# Designing an antibody Fv against a GreA/GreB C-terminal domain protein

The target is a transcription elongation factor GreA/GreB C-terminal domain-containing protein from Rhodospirillales.

Target sequence: MTEGADRPLIWIGRSDYGRLLRAAEWLAARAPEVSALLSGELVRAIVRSDGDLPPMLVRMSSRVLFRRADGMPLEWGELAYPDQPPGDGRVTVASPLGVALLGLREGARMPYVDADGTRRWLSVERVLPA

Starting Fv, numbered sequentially along each chain: VH: QVQLVQSGAEVKKPGASVKVSCKGSGYTIKFFNIHWVRQAPGQRLEWIGEIDPKDGETKYNQKFKGRVTLTVDISASTAYMELSSLRSEDTAVYYCARSLLGPVLAIWGQGTLVTVSS VL: DVVMTQSPLSLPVTPGEPASISCRSSQSLLSGNPLRSVNWYLQKPGQSPQLLIYGASFRRSGVPDRFSGSGSGTDFTLKISRVEAEDVGVYYCMQNLYSPPTFGQGTKVEIK

Modelled complex:
């Protein structure tokens, strides 16, 4: 995990923000480490009205083409809330990967610690609208 | 259920120190900051400081700087506040509180009355 | 330090009627992130404070919807749409944008 100076700015739309706050609260008892990761991103995020968000932004329900690290395969994923079923190409925000993707722009790189404990540099290759 | 349980009331003389404990249960203490707040009789609430249990990093209200020390024992799930060089003005109920979402204090201990008699 | 000024300091109410509490800060509390703003607490007699509203307007999970918060900049308001007997106690606003976080004087809500 790299300190905040290496993490890109993130943006979150107001329509997503309230539900993400409730998700972080819900996760605090059930998956406290992930709740802490999500809460950390929610505290540092730039929050804007949905119409004022930058283009090519990973939002809830965005379909994202990404690499977990240089040299790893490209993956498609759809960012999802914790109450949505896992699998079928969904990346839950209740995971280190999902938290790391949240609020990134196309072309961003983001350091994170994967679920297996491995430190990685995520890259966002393409973002389709939600 | 998430709870913070504090140590019992203390009576101290001026110049002494007091150490108040705050034991967390129902959650993993290392993931949430602990804040300390006091309330003197008839006065508003007053923030003392906070500690991040993960790395021990602290922030203090300058009013208390040099007299207050915050620590955490992760293995005991317990936070501590030590206040030294006590004065009668330090008579108050002292609360610990856990953050919910970063800087938001949501879960409070029951309070510890510290009485400093001259 | 940022001074938080509440009004009124004493608020006698009749159950079923609305109540409104004002909180003014000595400097603007505008921020790019809503979690650093104004929080509202209720301290019932003999109890520790309990969080009602955070980020000026977000209701904490489990708090009845008769409580609402609003405001930005320097002026913030807590409203109770229909006061119930269990709502008695002292209400505090708190700013958490500037260090140190600071509280208002409190507003004592009681049944008349």
């Amino acid at each position: 995990m790299t300190e905040g100076a290496d993490r890109p700015l993130i943006w979150i739309g107001r329509s997503d923000y309230g539900r993400l706050l409730r998700a972080a609260e819900w996760l605090a008892a059930r998956a406290p480490e992930v709740s802490a990761l999500l809460s950390g991103e929610l505290v540092r995020a730039i929050v804007r009205s949905d119409g004022d968000l930058p283009p090519m932004l990973v939002r809830m329900s965005s379909r994202v083409l990404f690499r977990r690290a240089d040299g790893m395969p490209l993956e498609w994923g759809e960012l999802a809330y914790p109450d949505q079923p896992p699998g079928d190409g969904r990346v839950t925000v209740a995971s280190p990967l999902g938290v790391a993707l949240l609020g990134l722009r196309e072309g961003a790189r983001m350091p994170y610690v994967d679920a297996d404990g491995t430190r990685r540099w995520l890259s966002v290759e393409r973002v389709l609208p939600a | 259920q998430v709870q913070l349980v504090q140590s019992g009331a203390e009576v101290k003389k001026p110049g002494a120190s007091v150490k108040v404990s705050c034991k967390g249960s129902g959650y993993t203490i290392k993931f949430f900051n602990i804040h300390w707040v006091r309330q003197a009789p008839g006065q508003r609430l007053e923030w003392i400081g906070e500690i991040d249990p993960k790395d021990g990093e602290t922030k203090y209200n300058q009013k208390f700087k040099g007299r207050v020390t915050l620590t955490v024992d992760i293995s005991a799930s317990t936070a501590y506040m030590e206040l030294s060089s006590l004065r009668s003005e330090d008579t108050a109920v002292y609360y610990c509180a856990r953050s919910l979402l970063g800087p938001v204090l949501a879960i409070w201990g029951q309070g510890t009355l510290v009485t400093v008699s001259s | 330090d940022v001074v938080m000024t509440q009004s009124p300091l004493s608020l006698p109410v009749t159950p079923g009627e609305p109540a409104s509490i004002s909180c003014r800060s000595s400097q603007s509390l505008l921020s790019g992130n809503p979690l650093r703003s104004v929080n509202w607490y209720l301290q019932k007699p003999g109890q520790s404070p309990q969080l009602l509203i955070y980020g000026a307007s977000f209701r904490r999970s489990g708090v009845p919807d008769r409580f609402s918060g609003s405001g930005s900049g320097t002026d913030f308001t807590l409203k109770i749409s229909r006061v119930e007997a269990e709502d008695v106690g002292v209400y505090y606003c708190m700013q958490n944008l500037y260090s140190p976080p600071t509280f208002g004087q409190g507003t004592k809500v009681e049944i008349k």

Every structure and outcome below is a computational prediction, and none has been checked at the bench.

## CDR-H1 and CDR-L1

Round 1 is VH F31Y, which is predicted to leave binding about where it is. In the parent, VH Phe31 lies against Pro32, Glu33 and Ala36 on a target helix, and tyrosine meets the same residues. The ring they share seems to do the work, while the added hydroxyl finds no evident partner. Phe31 stays.

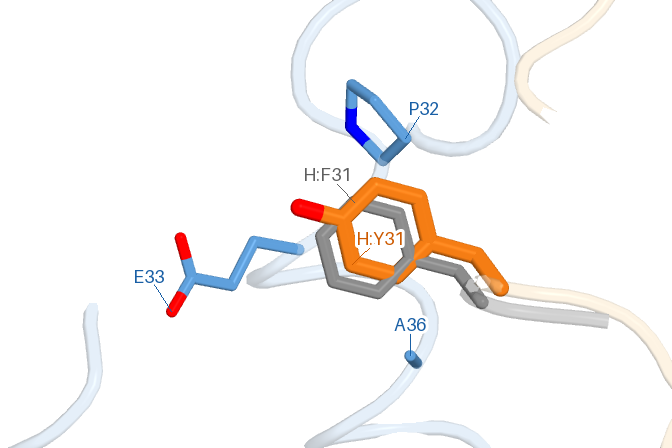
VH F31Y, with the old side chain in gray, the new one in orange, and target Pro32, Glu33 and Ala36 in blue. Throughout, dashed lines are the polar contacts of just the one model drawn; the text follows the consensus of the predictions, so the two can differ.

Round 2, VL N33W, is predicted to weaken binding. VL Asn33 hydrogen bonds to target Tyr17 and to the backbone of target Leu42, Val43 and Ala45, and it also rests against Val43. A small amide suits this spot, where a helix ends and leaves backbone groups available for pairing.

Tryptophan trades that network for contact with target Arg44. The backbone hydrogen bond from VL Gly32 to target Val47 goes too, as does the contact of VH Phe32 with target Ala28. A backbone hydrogen bond appears between VL Ser61 and target Glu25, but apparently does not compensate. The indole is probably too bulky and too poor in polar groups to stand in for the amide, and Asn33 is kept.

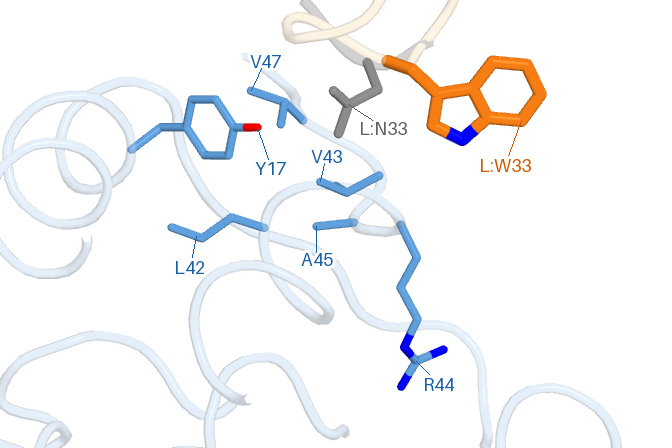
VL N33W beside target Tyr17, Leu42, Val43, Arg44, Ala45 and Val47.

Round 3 tries VH F31W, and the variant performs much like the parent in silico. The larger ring still covers target Pro32, Glu33 and Ala36 and reaches nothing new. Together with the tyrosine result, this suggests a patch that accepts an aromatic face without rewarding extra size. The parent is unchanged.

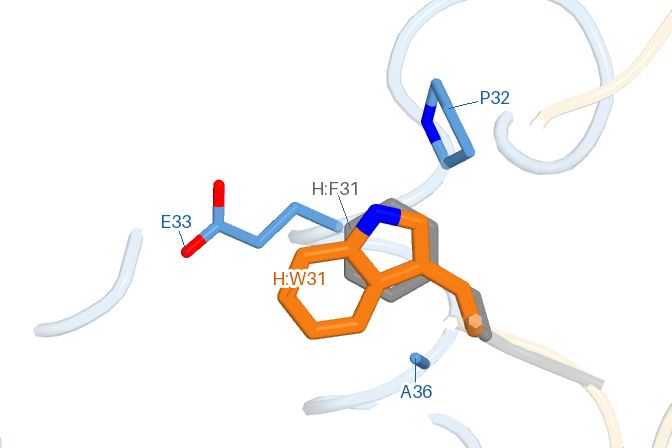
VH F31W with target Pro32, Glu33 and Ala36.

In round 4, VH T28V has no clear effect on predicted binding. VH Thr28 only grazes target Pro32, whereas valine, with a methyl in place of the hydroxyl, sits properly against it. A nonpolar side chain is a reasonable match for a proline ring, but this contact may be too small to matter. Thr28 remains.

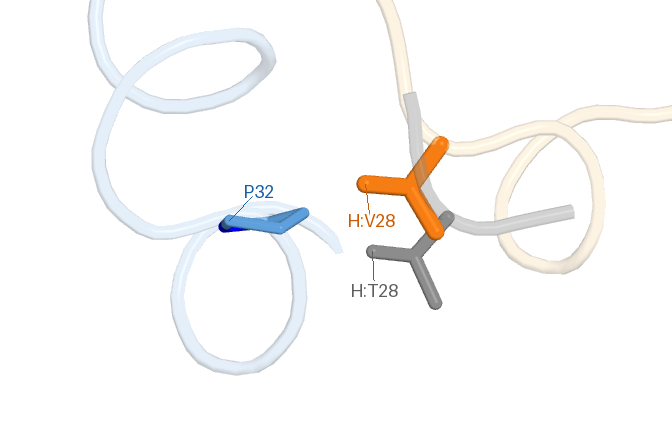
VH T28V next to target Pro32.

Round 5 combines VL L35P+Y54R and is predicted to destabilize the complex severely. In the parent, VL Leu35 makes hydrophobic contact with target Leu21 and Val43, while the framework residue VL Tyr54 brushes target Leu21 and Glu25. The variant cannot be placed reliably on the target, so there are no new contacts to read.

Proline could remove the leucine's hydrophobic reach and distort the loop carrying VL Asn33. Arginine could disturb the surroundings of an aromatic framework position. Since they arrive together, neither can be singled out, and both are dropped.

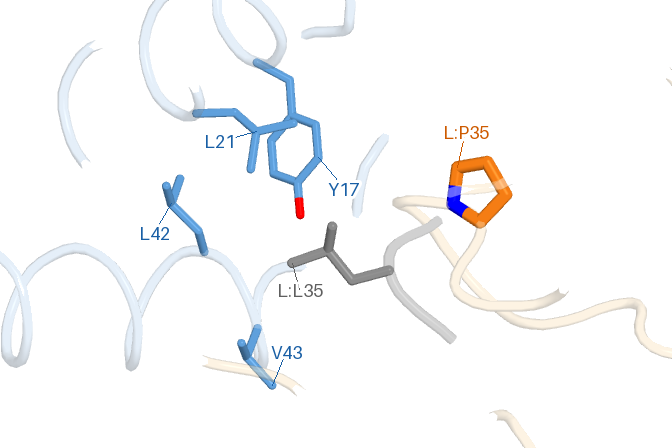
VL L35P, with the variant laid onto the parent's pose, near target Tyr17, Leu21, Leu42 and Val43.

## The flanks of CDR-H3 and VL position 32

Round 6 combines VH V104I + VL G32S, and the result outperforms the parent in silico. VH position 104 has no persistent contact with the target as either valine or isoleucine. VL Ser32 keeps the glycine's backbone-to-backbone hydrogen bond with target Val47 and adds contact with Ile46 on the same strand.

Serine might help through that contact or by making the loop less flexible, and isoleucine might support CDR-H3 from within the Fv. This round cannot separate their contributions. Both changes go into the new parent.

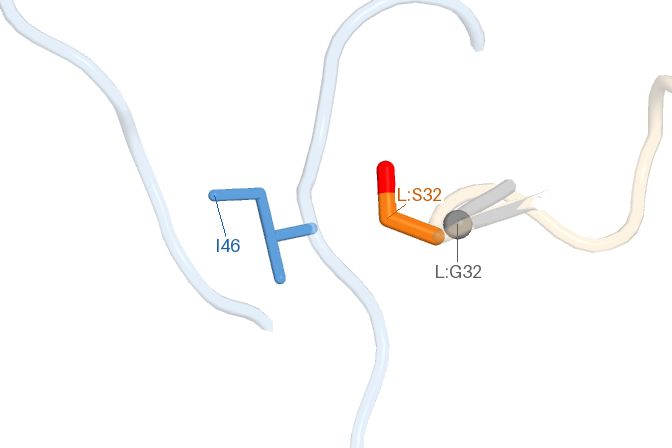
VL G32S alongside target Ile46.

With VH L100I, round 7 gives a design expected to bind about as well as the parent. Either isomer leans on target Glu25, presumably using the nonpolar stem of the glutamate. Elsewhere, VH Leu101 loses touch with target Ser39, and VL Leu35 with target Tyr17, at no apparent cost. The change is not carried forward.

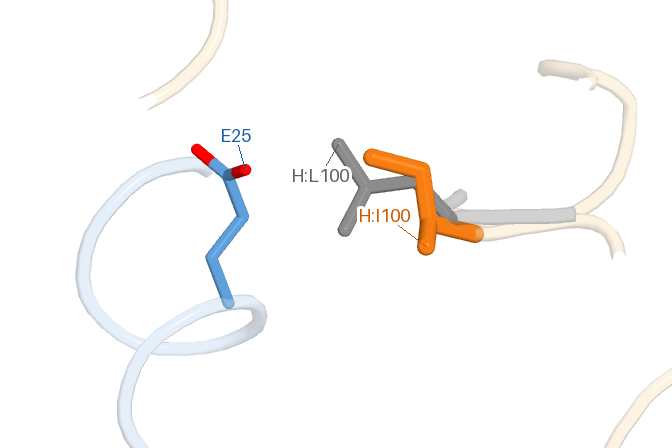
VH L100I with target Glu25.

Round 8, VL S32Y, leaves the predicted stability of the complex essentially unchanged. Tyrosine preserves the backbone hydrogen bond to target Val47 and the contact with Ile46, and it extends to target Ala45. That extra surface brings no clear return, perhaps because the main interaction here runs through the backbone. Ser32 is retained.

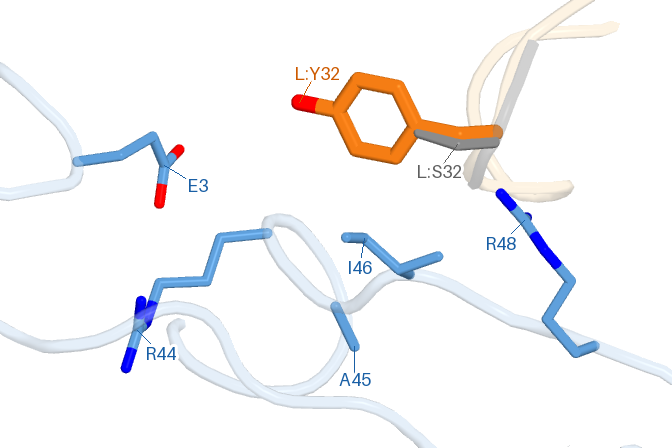
VL S32Y among target Glu3, Arg44, Ala45, Ile46 and Arg48.

## The middle of CDR-H3 and the surrounding loops

Round 9 makes VH L101F, which is predicted to strengthen binding. VH Leu101 touches target Leu21 and Ser39, and phenylalanine holds on to both while also reaching Ala24. Target Leu21 and Ala24 lie about a helical turn apart and offer a nonpolar surface that a broad, flat ring plausibly covers better than a branched chain. VH Pro103 loses its contact with target Val43, but the balance is favorable and Phe101 joins the parent.

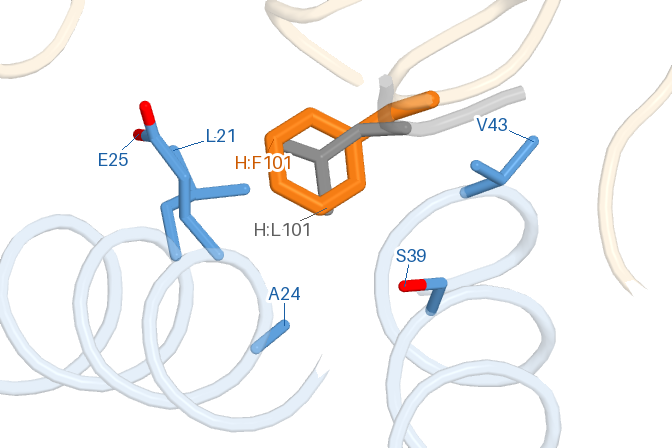
VH L101F with target Leu21, Ala24, Glu25, Ser39 and Val43.

Round 10 introduces VH G102K, and this variant is expected to be a stronger binder. Like the glycine before it, VH Lys102 only skims target Val43, and it forms no salt bridge with the target. Its own contacts therefore do not explain the gain. The neighboring VH Pro103 does regain contact with Val43, so replacing a flexible glycine may favor a better loop shape. Lys102 is carried forward.

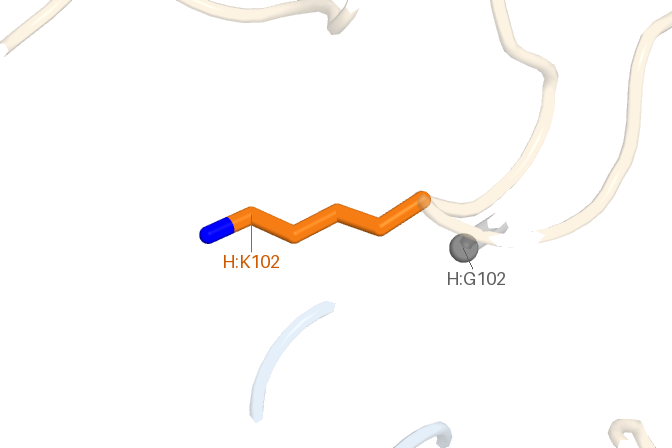
VH G102K, with no target residue close enough to be drawn.

Round 11 revisits VH F31Y on the current parent, and predicted binding again hardly moves. Both rings contact target Pro32, Glu33 and Ala36. The intervening changes have evidently created no use for the hydroxyl, so Phe31 stays.

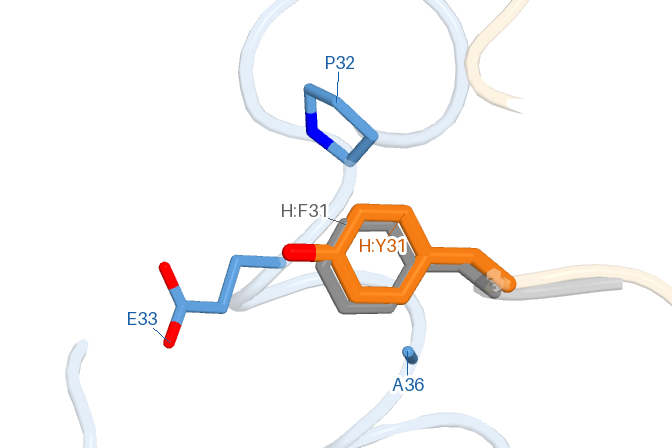
VH F31Y in the updated design, beside target Pro32, Glu33 and Ala36.

In round 12, VH F101I underperforms the parent in silico. Isoleucine keeps contact with target Ser39 but gives up Leu21 and Ala24, and VH Phe31 also comes away from target Ala36. The shorter, beta-branched side chain probably cannot span the surface that the ring covers. The parent keeps Phe101.

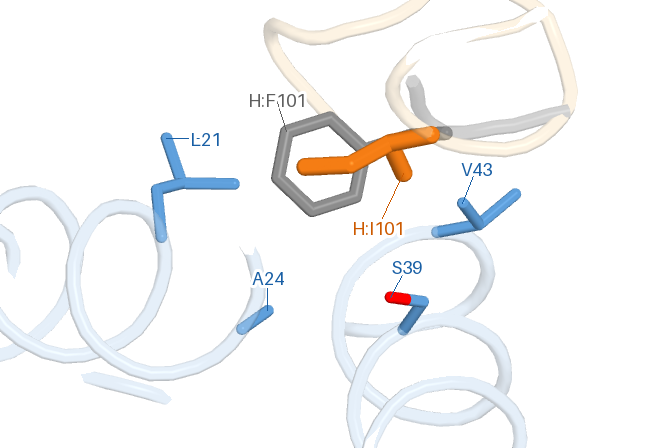
VH F101I with target Leu21, Ala24, Ser39 and Val43.

Round 13 is the reversion VH F101L, expected to give a weaker binder. In this background leucine touches only target Ser39, losing Leu21 and Ala24 just as isoleucine does. Leucine has no beta branch, so branching alone cannot account for the pattern. The reach and flat face of phenylalanine are the likelier explanation, in agreement with round 9, and Phe101 stays.

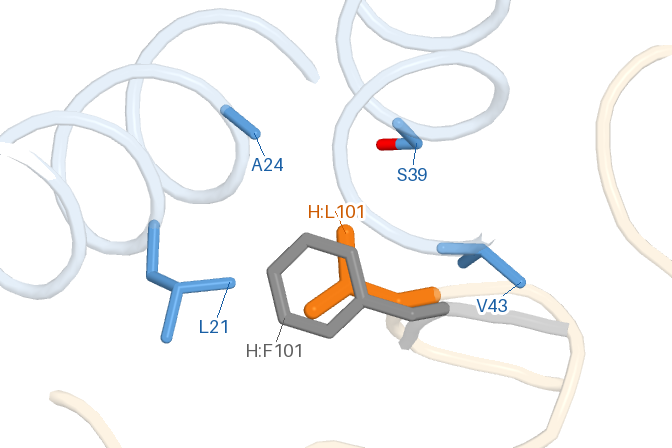
VH F101L with target Leu21, Ala24, Ser39 and Val43.

Round 14 brings VH P103I, a change predicted to stabilize the complex. Proline and isoleucine both sit against target Val43, and in the variant VH Phe32 gains contact with target Pro32. Isoleucine may fit the hydrophobic valine more snugly, or removing proline's backbone restraint may let the VH loops settle differently. The contacts do not decide between these ideas. Ile103 enters the parent.

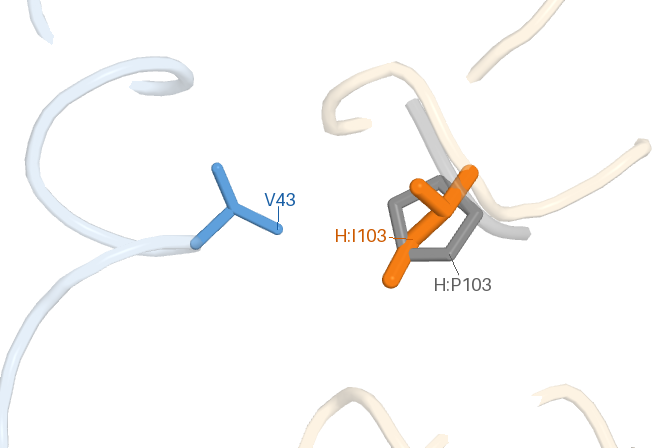
VH P103I next to target Val43.

Round 15 tests VL S32D, which comes out level with the parent in silico. In this parent, VL Ser32 makes only its backbone hydrogen bond with target Val47. Aspartate keeps that bond, touches target Ile46 and forms a salt bridge with target Arg48. A surface ion pair often does little more than repay the cost of stripping water from its charges, which may be the case here. Ser32 is kept.

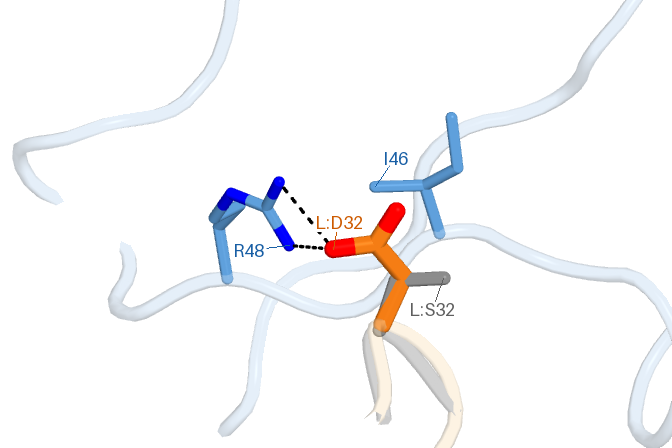
VL S32D with target Ile46 and Arg48.

## The whole interface

The best design is the one from round 14, carrying VH L101F+G102K+P103I+V104I and VL G32S. It is expected to be a far stronger binder than the starting Fv, and its interface is modelled with confidence.

Final sequence: VH: QVQLVQSGAEVKKPGASVKVSCKGSGYTIKFFNIHWVRQAPGQRLEWIGEIDPKDGETKYNQKFKGRVTLTVDISASTAYMELSSLRSEDTAVYYCARSLFKIILAIWGQGTLVTVSS VL: DVVMTQSPLSLPVTPGEPASISCRSSQSLLSSNPLRSVNWYLQKPGQSPQLLIYGASFRRSGVPDRFSGSGSGTDFTLKISRVEAEDVGVYYCMQNLYSPPTFGQGTKVEIK

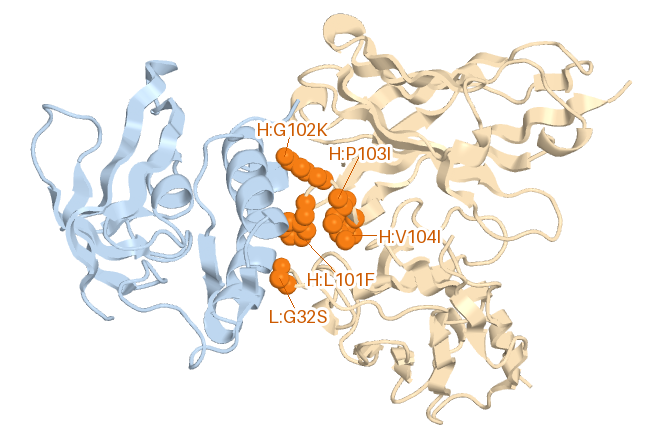
The final complex, with the target in pale blue, the Fv in pale orange, and side chains that differ from the start as orange spheres.

The predictions favor nonpolar cover for target Leu21, Ala24 and Val43. At VH 101, phenylalanine is preferred to leucine or isoleucine, and at VH 103 isoleucine is preferred to proline. VL Pro34, Leu35 and Phe58 extend this cover over target Tyr17. Lysine does better than glycine at VH 102, possibly through loop shape, while VH Ile104 and VL Ser32 are supported only as a pair.

The models also favor specific polar partners. VL 33 is best left as asparagine, whose small amide bonds to target Tyr17 and the backbone around Val43. The backbone of VL 32 pairs with target Val47 whether the side chain is serine, tyrosine or aspartate. In the final model, target Glu25 lies against VH Leu100 and has a salt bridge with VL Arg60, a hydrogen bond with VL Tyr54 and a backbone hydrogen bond with VL Ser61, though no round isolates those polar contacts.

Around target Pro32, any of phenylalanine, tyrosine or tryptophan serves at VH 31, and extra contact from VH 28 offers no clear predicted gain. The changes to avoid, according to the predictions, are tryptophan at VL 33, a smaller aliphatic side chain at VH 101, and the VL L35P+Y54R combination.